Student: The target is a bacterial UspA domain-containing protein, with this sequence: MTPYGCIVVGTDGSALSDPTVARASFLAAAEEADLVIVCAYSGMTMREGAKATNTLGDTRTSVVLGREAASNALATATSTASGLGAQVKASLLVEGEAASALLRAAQQHEADLIVIGAIRDTSLAGRLLGTVASAVVREAPCEVLVVRPPAAWGDVTEIEVPEDV

The starting design is an 86-residue minibinder: NLFANVFEIEKGGKIEAFEILVFGPGGKEPLTRLYASDPKKALKKLRKDRKKVVKEFKKSGKYSKEEIEKLEKSFDKVYEKIAKYA

Folding the sequences together gives this model.
């Protein structure tokens, strides 16, 4: 087994993404791998984002970050990674869907690991994987490490497996 | 550590802009945030603004000569990262 050379990690600024970034940073430092940190953003305002969600018929609140909020999330993750000794090769703010941003960054940087959180919101604690994690696991061109810390479980007693995973 | 980093802002698969940030020791929030469009403008802004930023941190008296040297080296790395796109 060869050490990782380049690790891609996603952050959305939520408390659940903190352990994901920390794990990726620890691995990157330990493996002497480059770390690429990705945060997706939307050019939509919060009002426009809420309207688009309602129009598409999904009543669950999704996390949609504007550029400023995404920049702040990425700054927190970059600071964490540097503090843990990781070599941050790139810090990317990418317009669009989070899964697509992660997959493209992995391809562009020839990453051999993508690190993601299992879910982005504790309201999804009954699921094995949220939407972003499901897409990345299905489509990744490399290994995927899914991070689900104890806090993400809450009082869940049964896990819902996504139909297409 | 006191260091500079750059965020590459992508839209439609292209680099649209850069944010150049300075982080303080142990701080989560950046101490300084500089925005620059296209790579050439970012390099020009970096050359001008990094001198001002370093001067302000030296004047503050809060940072050692060694910390300032690390900051300067990190600015060099930021310059190299942006220069790839120019």
């Amino acid at each position: 087994m060869t050490p990782y050379g380049c690790i891609v990690v996603g952050t959305d600024g939520s408390a659940l993404s903190d352990p994901t970034v920390a794990r990726a940073s620890f691995l990157a430092a330990a493996e002497e791998a480059d770390l690429v940190i990705v945060c997706a953003y939307s050019g939509m305002t919060m009002r426009e984002g809420a309207k688009a969600t309602n129009t598409l018929g999904d009543t669950r609140t999704s996390v949609v970050l504007g550029r400023e909020a995404a920049s702040n999330a990425l700054a927190t993750a970059t600071s964490t990674a540097s503090g843990l000794g990781a070599q941050v090769k790139a810090s990317l703010l990418v317009e669009g869907e989070a899964a697509s941003a992660l997959l493209r960054a992995a391809q562009q940087h020839e990453a051999d690991l993508i690190v993601i959180g299992a879910i982005r919101d504790t309201s999804l604690a009954g699921r094995l994987l949220g939407t972003v994690a499901s897409a990345v696991v299905r489509e990744a061109p490399c290994e995927v490490l899914v991070v689900r810390p104890p806090a993400a479980w809450g009082d869940v007693t049964e896990i819902e497996v996504p139909e297409d995973v | 550590n006191l260091f500079a980093n750059v965020f590459e802002i992508e839209k439609g698969g292209k680099i649209e802009a850069f944010e150049i940030l300075v982080f303080g020791p142990g701080g989560k929030e950046p101490l300084t945030r500089l925005y620059a469009s296209d790579p050439k403008k970012a390099l020009k802004k970096l050359r001008k603004d990094r001198k001002k930023v370093v001067k302000e941190f030296k004047k503050s008296g809060k940072y050692s000569k060694e910390e300032i040297e690390k900051l300067e080296k990190s600015f060099d790395k930021v310059y190299e990262k942006i220069a790839k796109y120019a």

How does it sit on the target?

Tutor: Its first strand pairs with a target strand, binder E8 and E10 making backbone hydrogen bonds to target S91, L93 and E95. Alongside, binder F3, N5, F7 and F23 rest against the target helix that carries S71, A75, T78 and S82. Every structure here is predicted, and every outcome comes from scoring those predicted interfaces, not from measurement.

Student: Round 1 is F7L/E10K. Binder F7 touches target S71, L74, A75, T78, S91 and L93, and binder E10 forms a salt bridge with target R104. What happens?

Tutor: Computed binding holds about level, so the start remains the running best. L7 reaches only target S71, L74 and A75, while K10 loses the salt bridge but keeps the strand pairing. Binder L21 and K28 gain contacts on the target helix, which may compensate.

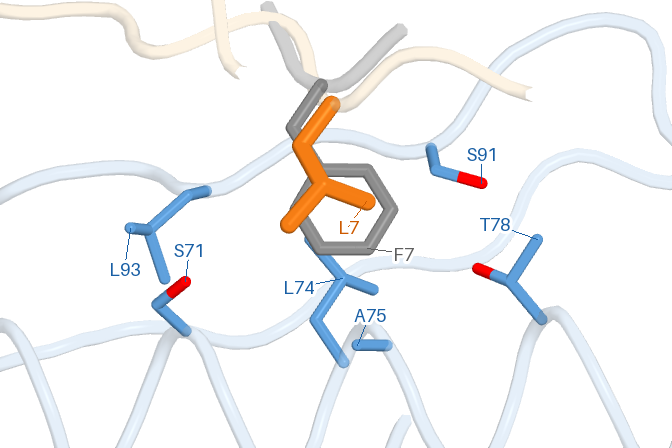
F7L, with the old side chain gray, the new one orange, and target S71, L74, A75, T78, S91 and L93 blue. Only one of the repeated predictions is pictured each time, with dashes for its possible hydrogen bonds; the text goes by what most predictions agree on, which may be fewer bonds.

Student: Round 2 is F23Y. Binder F23, on the second strand, lies against target A75, T78 and S79. What does a hydroxyl do there?

Tutor: The design ranks worse. Y23 keeps only target A75, the pose shifts, and binder F3 and N5 lose their helix contacts. Probably the spot is too snug for an added polar group.

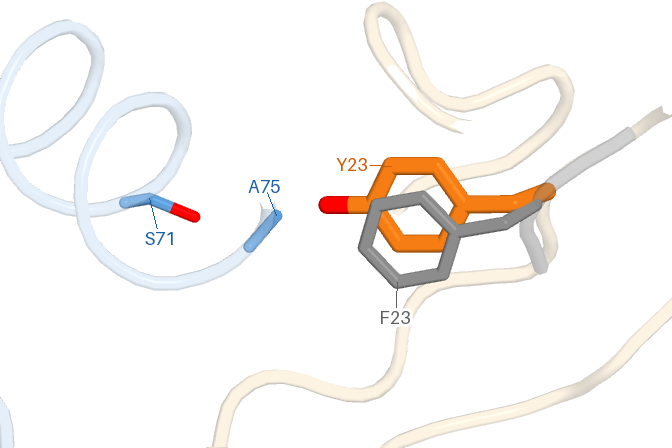
F23Y near target S71 and A75, with the old binder laid onto the new pose.

Student: In round 3, K11L replaces a first-strand lysine that leans on target E95. How does it fare?

Tutor: Computed binding goes down sharply. L11 still touches target E95, but the binder moves, losing contacts with target Y41, T78 and S82. A positive charge near the glutamate may help hold the pose, even without a salt bridge.

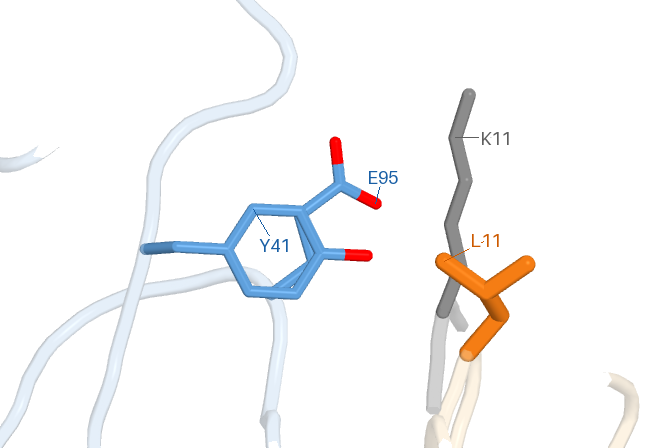
K11L beside target Y41 and E95.

Student: Round 4 is R33K, on the third strand, where the arginine hydrogen-bonds to target S71 and N72. And this one?

Tutor: It ranks about the same and is not kept. K33 bonds only to target S71, suggesting that the bond to N72 is dispensable.

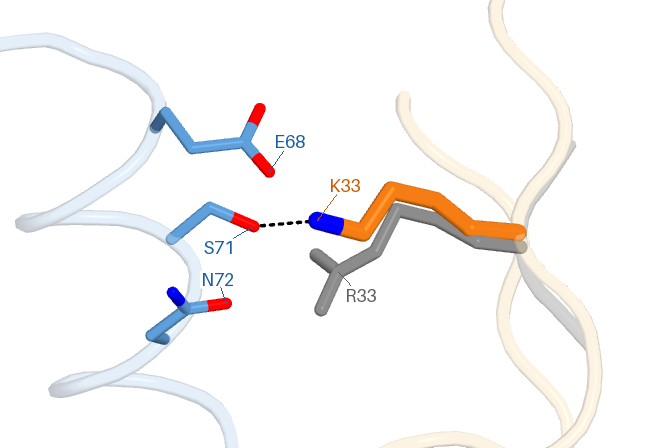
R33K with target E68, S71 and N72.

Student: What about K28R in round 5? That binder loop lysine only grazes target A75, T76 and S79.

Tutor: The score hardly moves. Arginine skims the same residues, as one might expect when like charges are exchanged at the rim.

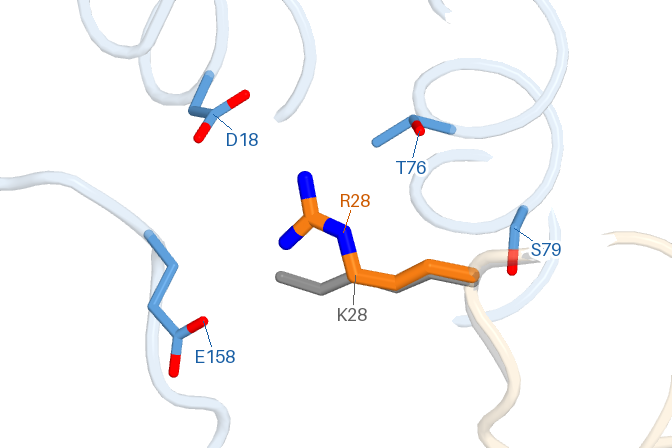
K28R with target D18, T76, S79 and E158.

Student: Round 6 is N5H, on the first strand, where the asparagine rests against target T78. What follows?

Tutor: Computed binding goes up, and this becomes the running best. H5 keeps target T78, reaches V88 and hydrogen-bonds to S91. Elsewhere, binder Y35 meets target R67, and binder K81 loses its bond to the backbone of target V88. The imidazole ring seems to span the gap between helix and strand, offering both a packing surface and a polar group.

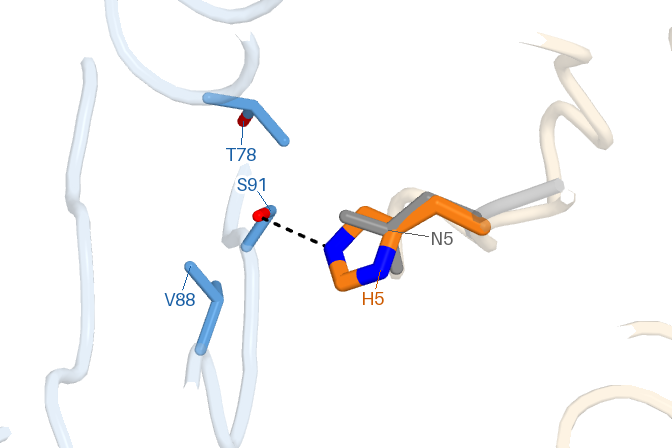
N5H among target T78, V88 and S91.

Student: Round 7 adds V6P/F7L to that design. Binder V6 just brushes target S91, while F7 now touches target S71, L74, A75 and S91. How does the pair rank?

Tutor: About level with the running best, which stays. P6 remains marginal, L7 holds target S71 and L74, and binder L21 picks up target A75. Proline often disrupts strands, but may be tolerated here because it precedes the stretch paired with the target.

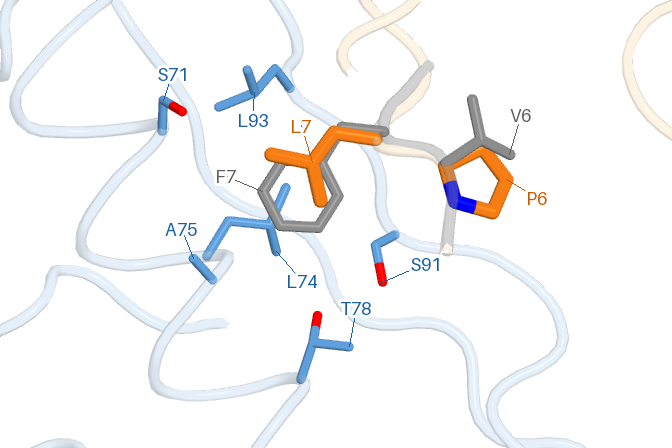
V6P/F7L with target S71, L74, A75, T78, S91 and L93.

Student: Round 8 makes F7L alone, from the same phenylalanine contacts. What then?

Tutor: There is no clear change. L7 touches only target L74, and binder L21 again covers target A75, perhaps making up for the missing ring.

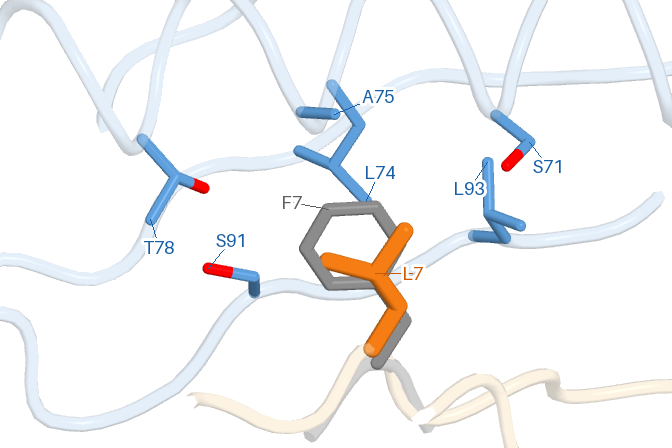
F7L facing target S71, L74, A75, T78, S91 and L93.

Student: Round 9 is H5N/V6P. Binder H5 contacts target T78, V88 and S91, and binder V6 scarcely reaches that serine. What is the prediction?

Tutor: The pair is expected to hurt. N5 retains target T78 and the S91 hydrogen bond but not V88, while P6 stays peripheral. Since proline made little difference alongside F7L, losing the histidine and its reach to target V88 is the likelier cause.

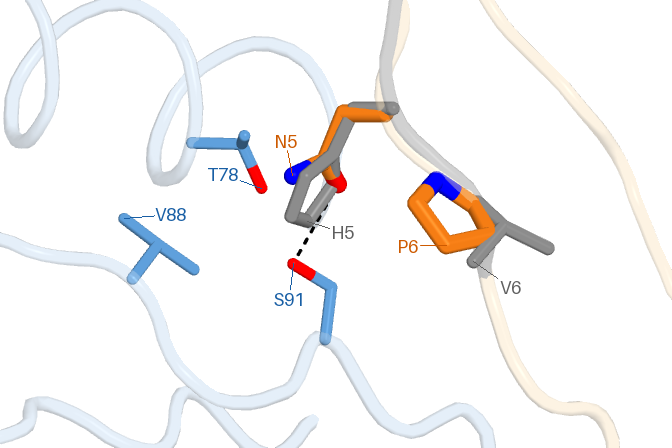
H5N/V6P near target T78, V88 and S91.

Student: In round 10, F23M puts a flexible chain where the ring covers target A75, T78 and S79. How does it compare?

Tutor: It is far inferior by the score. M23 touches only target A75, binder F3 leaves target S82, and binder H5 loses target V88 and S91. A new salt bridge from binder K11 to target E95 does not rescue it. Taken with F23Y, this suggests that a flat, wholly nonpolar ring seats this end of the interface.

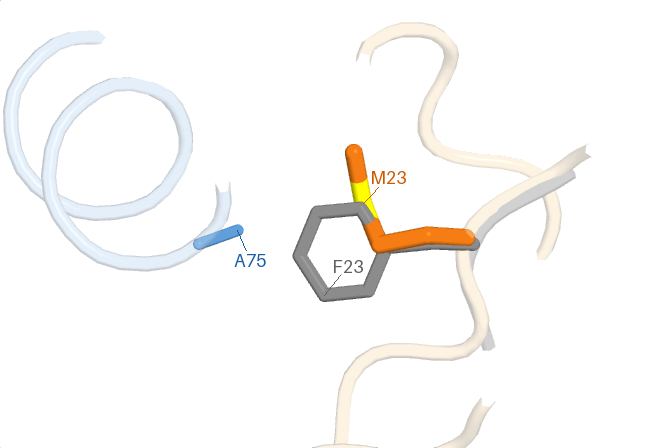
F23M by target A75, with the old binder laid onto the new pose.

Student: Round 11 is E29L/P39A, in a binder loop and the first helix. Neither residue has a lasting target contact. Does anything change?

Tutor: The design ranks better, and both replacements join N5H in the running best. L29 only grazes target N72 and T76, A39 has no stable contact, and binder P30 loses target A75. The contacts don't explain the gain, and neither replacement can be credited alone.

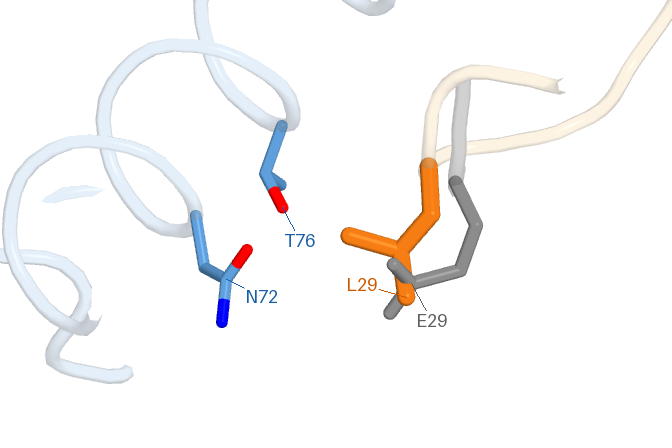
E29L near target N72 and T76.

Student: Round 12 is L31S, at a third-strand position with no regular hold on the target. What is the result?

Tutor: It is roughly a tie, so leucine stays. S31 doesn't engage the target either. Binder P30 regains target A75 and binder Y35 bonds to target R67, while binder G27 loses its bond to target S79, changes that may cancel.

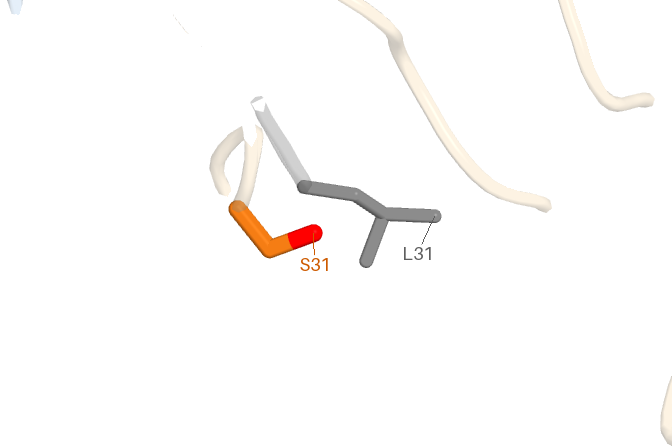
L31S, with no target residue close enough to be drawn.

Student: And G27A/D38N in round 13? Both sit in binder loops. G27 bonds through its backbone to target S79, and D38 has no consistent target partner.

Tutor: Computed binding is essentially unchanged. A27 keeps the bond, presumably because it needs no particular side chain, and N38 stays out of the interface.

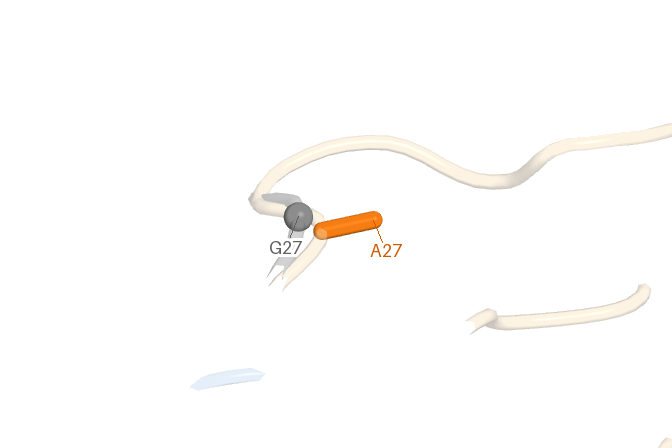
G27A, shown without any target residue.

Student: Round 14 is K28F, where the lysine lightly brushes target A75, T76, S79 and T80. What does an aromatic ring do?

Tutor: It is expected neither to help nor to hurt. F28 settles against target A75, but binder G27 loses its bond to target S79, possibly an even trade.

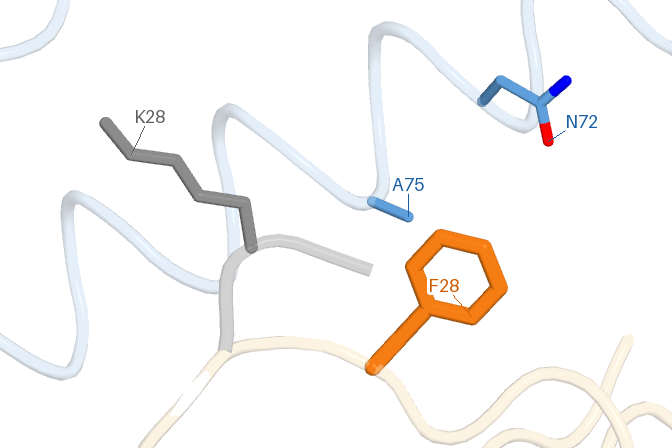
K28F near target N72 and A75, with the old binder laid onto the new pose.

Student: Round 15 is E8I. Binder E8 pairs with the backbone of target S91 and L93 and lies against L92. How does isoleucine do?

Tutor: It ranks about level and is not carried forward. I8 preserves all those contacts, and binder K28 gains a hold on target T76. The pairing uses main-chain atoms, which probably explains the tolerance.

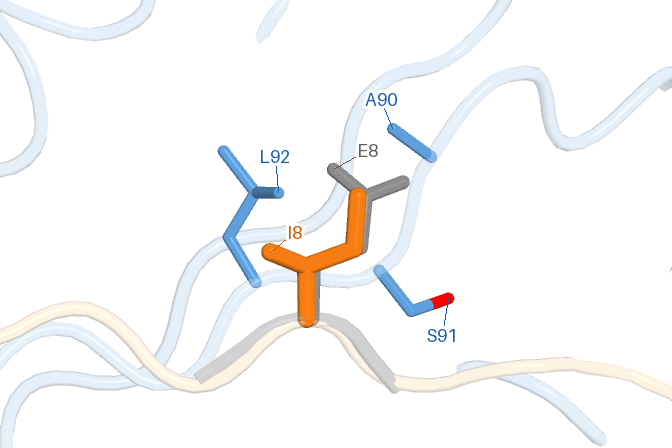
E8I alongside target A90, S91 and L92.

Student: Round 16, F7W/E8K, changes that same glutamate together with the phenylalanine touching target S71, L74, A75, S91 and L93. What happens?

Tutor: Computed binding goes down steeply. Both positions keep their contacts, and W7 even adds a hydrogen bond to target S71. However, binder F3 loses target S82, binder F23 loses target T78, and binder E10 loses its salt bridge to target R104. The larger ring may lift its neighbours off the helix, or the lysine may repel that arginine; this round cannot separate the two.

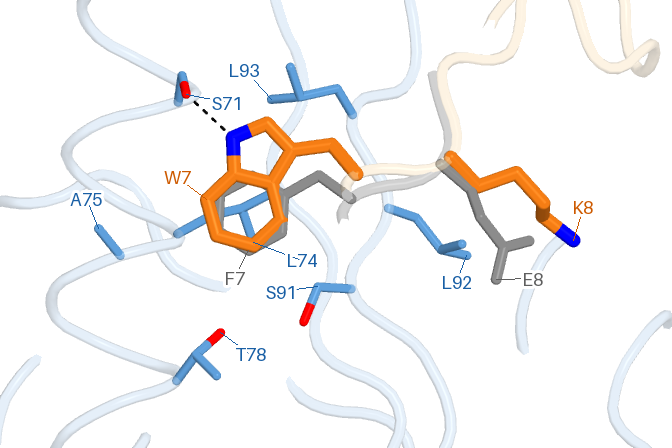
F7W/E8K with target S71, L74, A75, T78, S91, L92 and L93.

Student: Round 17 is E10W. Binder E10 pairs with target L93 and E95, touches V94 and forms the salt bridge with R104. How does it rank?

Tutor: Much the same, leaving the running best in place. W10 gives up the salt bridge but retains the pairing and target V94. As in round 1, the backbone appears to matter more here than the charge.

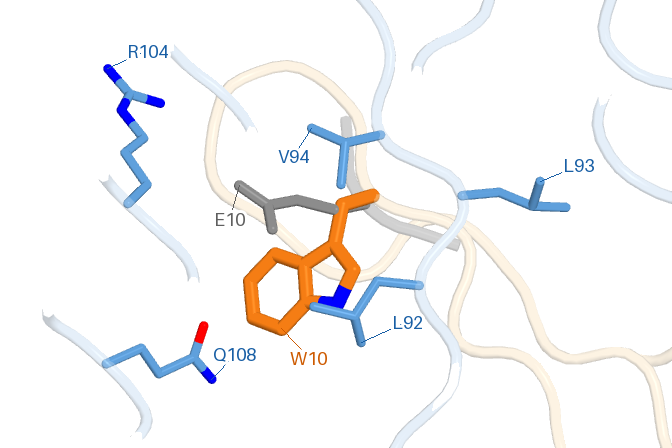
E10W with target L92, L93, V94, R104 and Q108.

Student: Which design is best overall?

Tutor: The one from round 11, carrying N5H/E29L/P39A. It ranks better than the start, and its interface is predicted with confidence: NLFAHVFEIEKGGKIEAFEILVFGPGGKLPLTRLYASDAKKALKKLRKDRKKVVKEFKKSGKYSKEEIEKLEKSFDKVYEKIAKYA

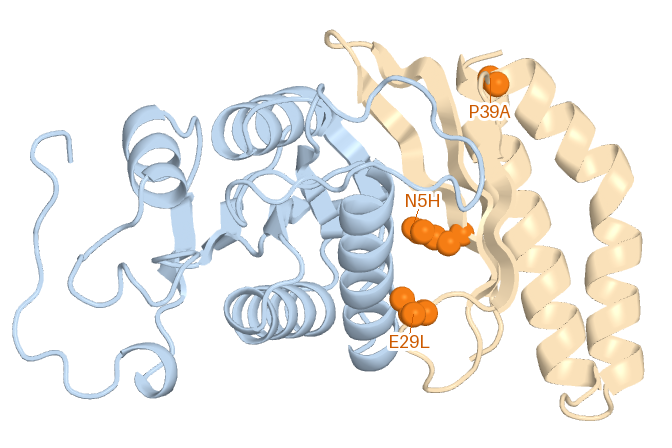
The whole final complex, with the target pale blue, the binder pale orange, and side chains that differ from the start as orange spheres.

Student: So what does this target want from a binder?

Tutor: The predictions favor a strand paired with target S91 to E95 through the backbone of binder positions 8 and 10, where side chains have some freedom: isoleucine is tolerated at 8 and tryptophan at 10.

The more selective binder positions flank that pairing. They favor histidine at 5, reaching target T78, V88 and S91; phenylalanine at 23, over target A75, T78 and S79; and lysine at 11, beside target E95. Binder position 7 accepts a hydrophobic phenylalanine or leucine, and E29L/P39A is favored as a pair, for reasons that remain unclear.

The predictions argue against tyrosine or methionine at 23, leucine at 11, and F7W/E8K together. Each of these also costs contacts away from the replaced residue, so judge a replacement by how the whole binder sits afterward.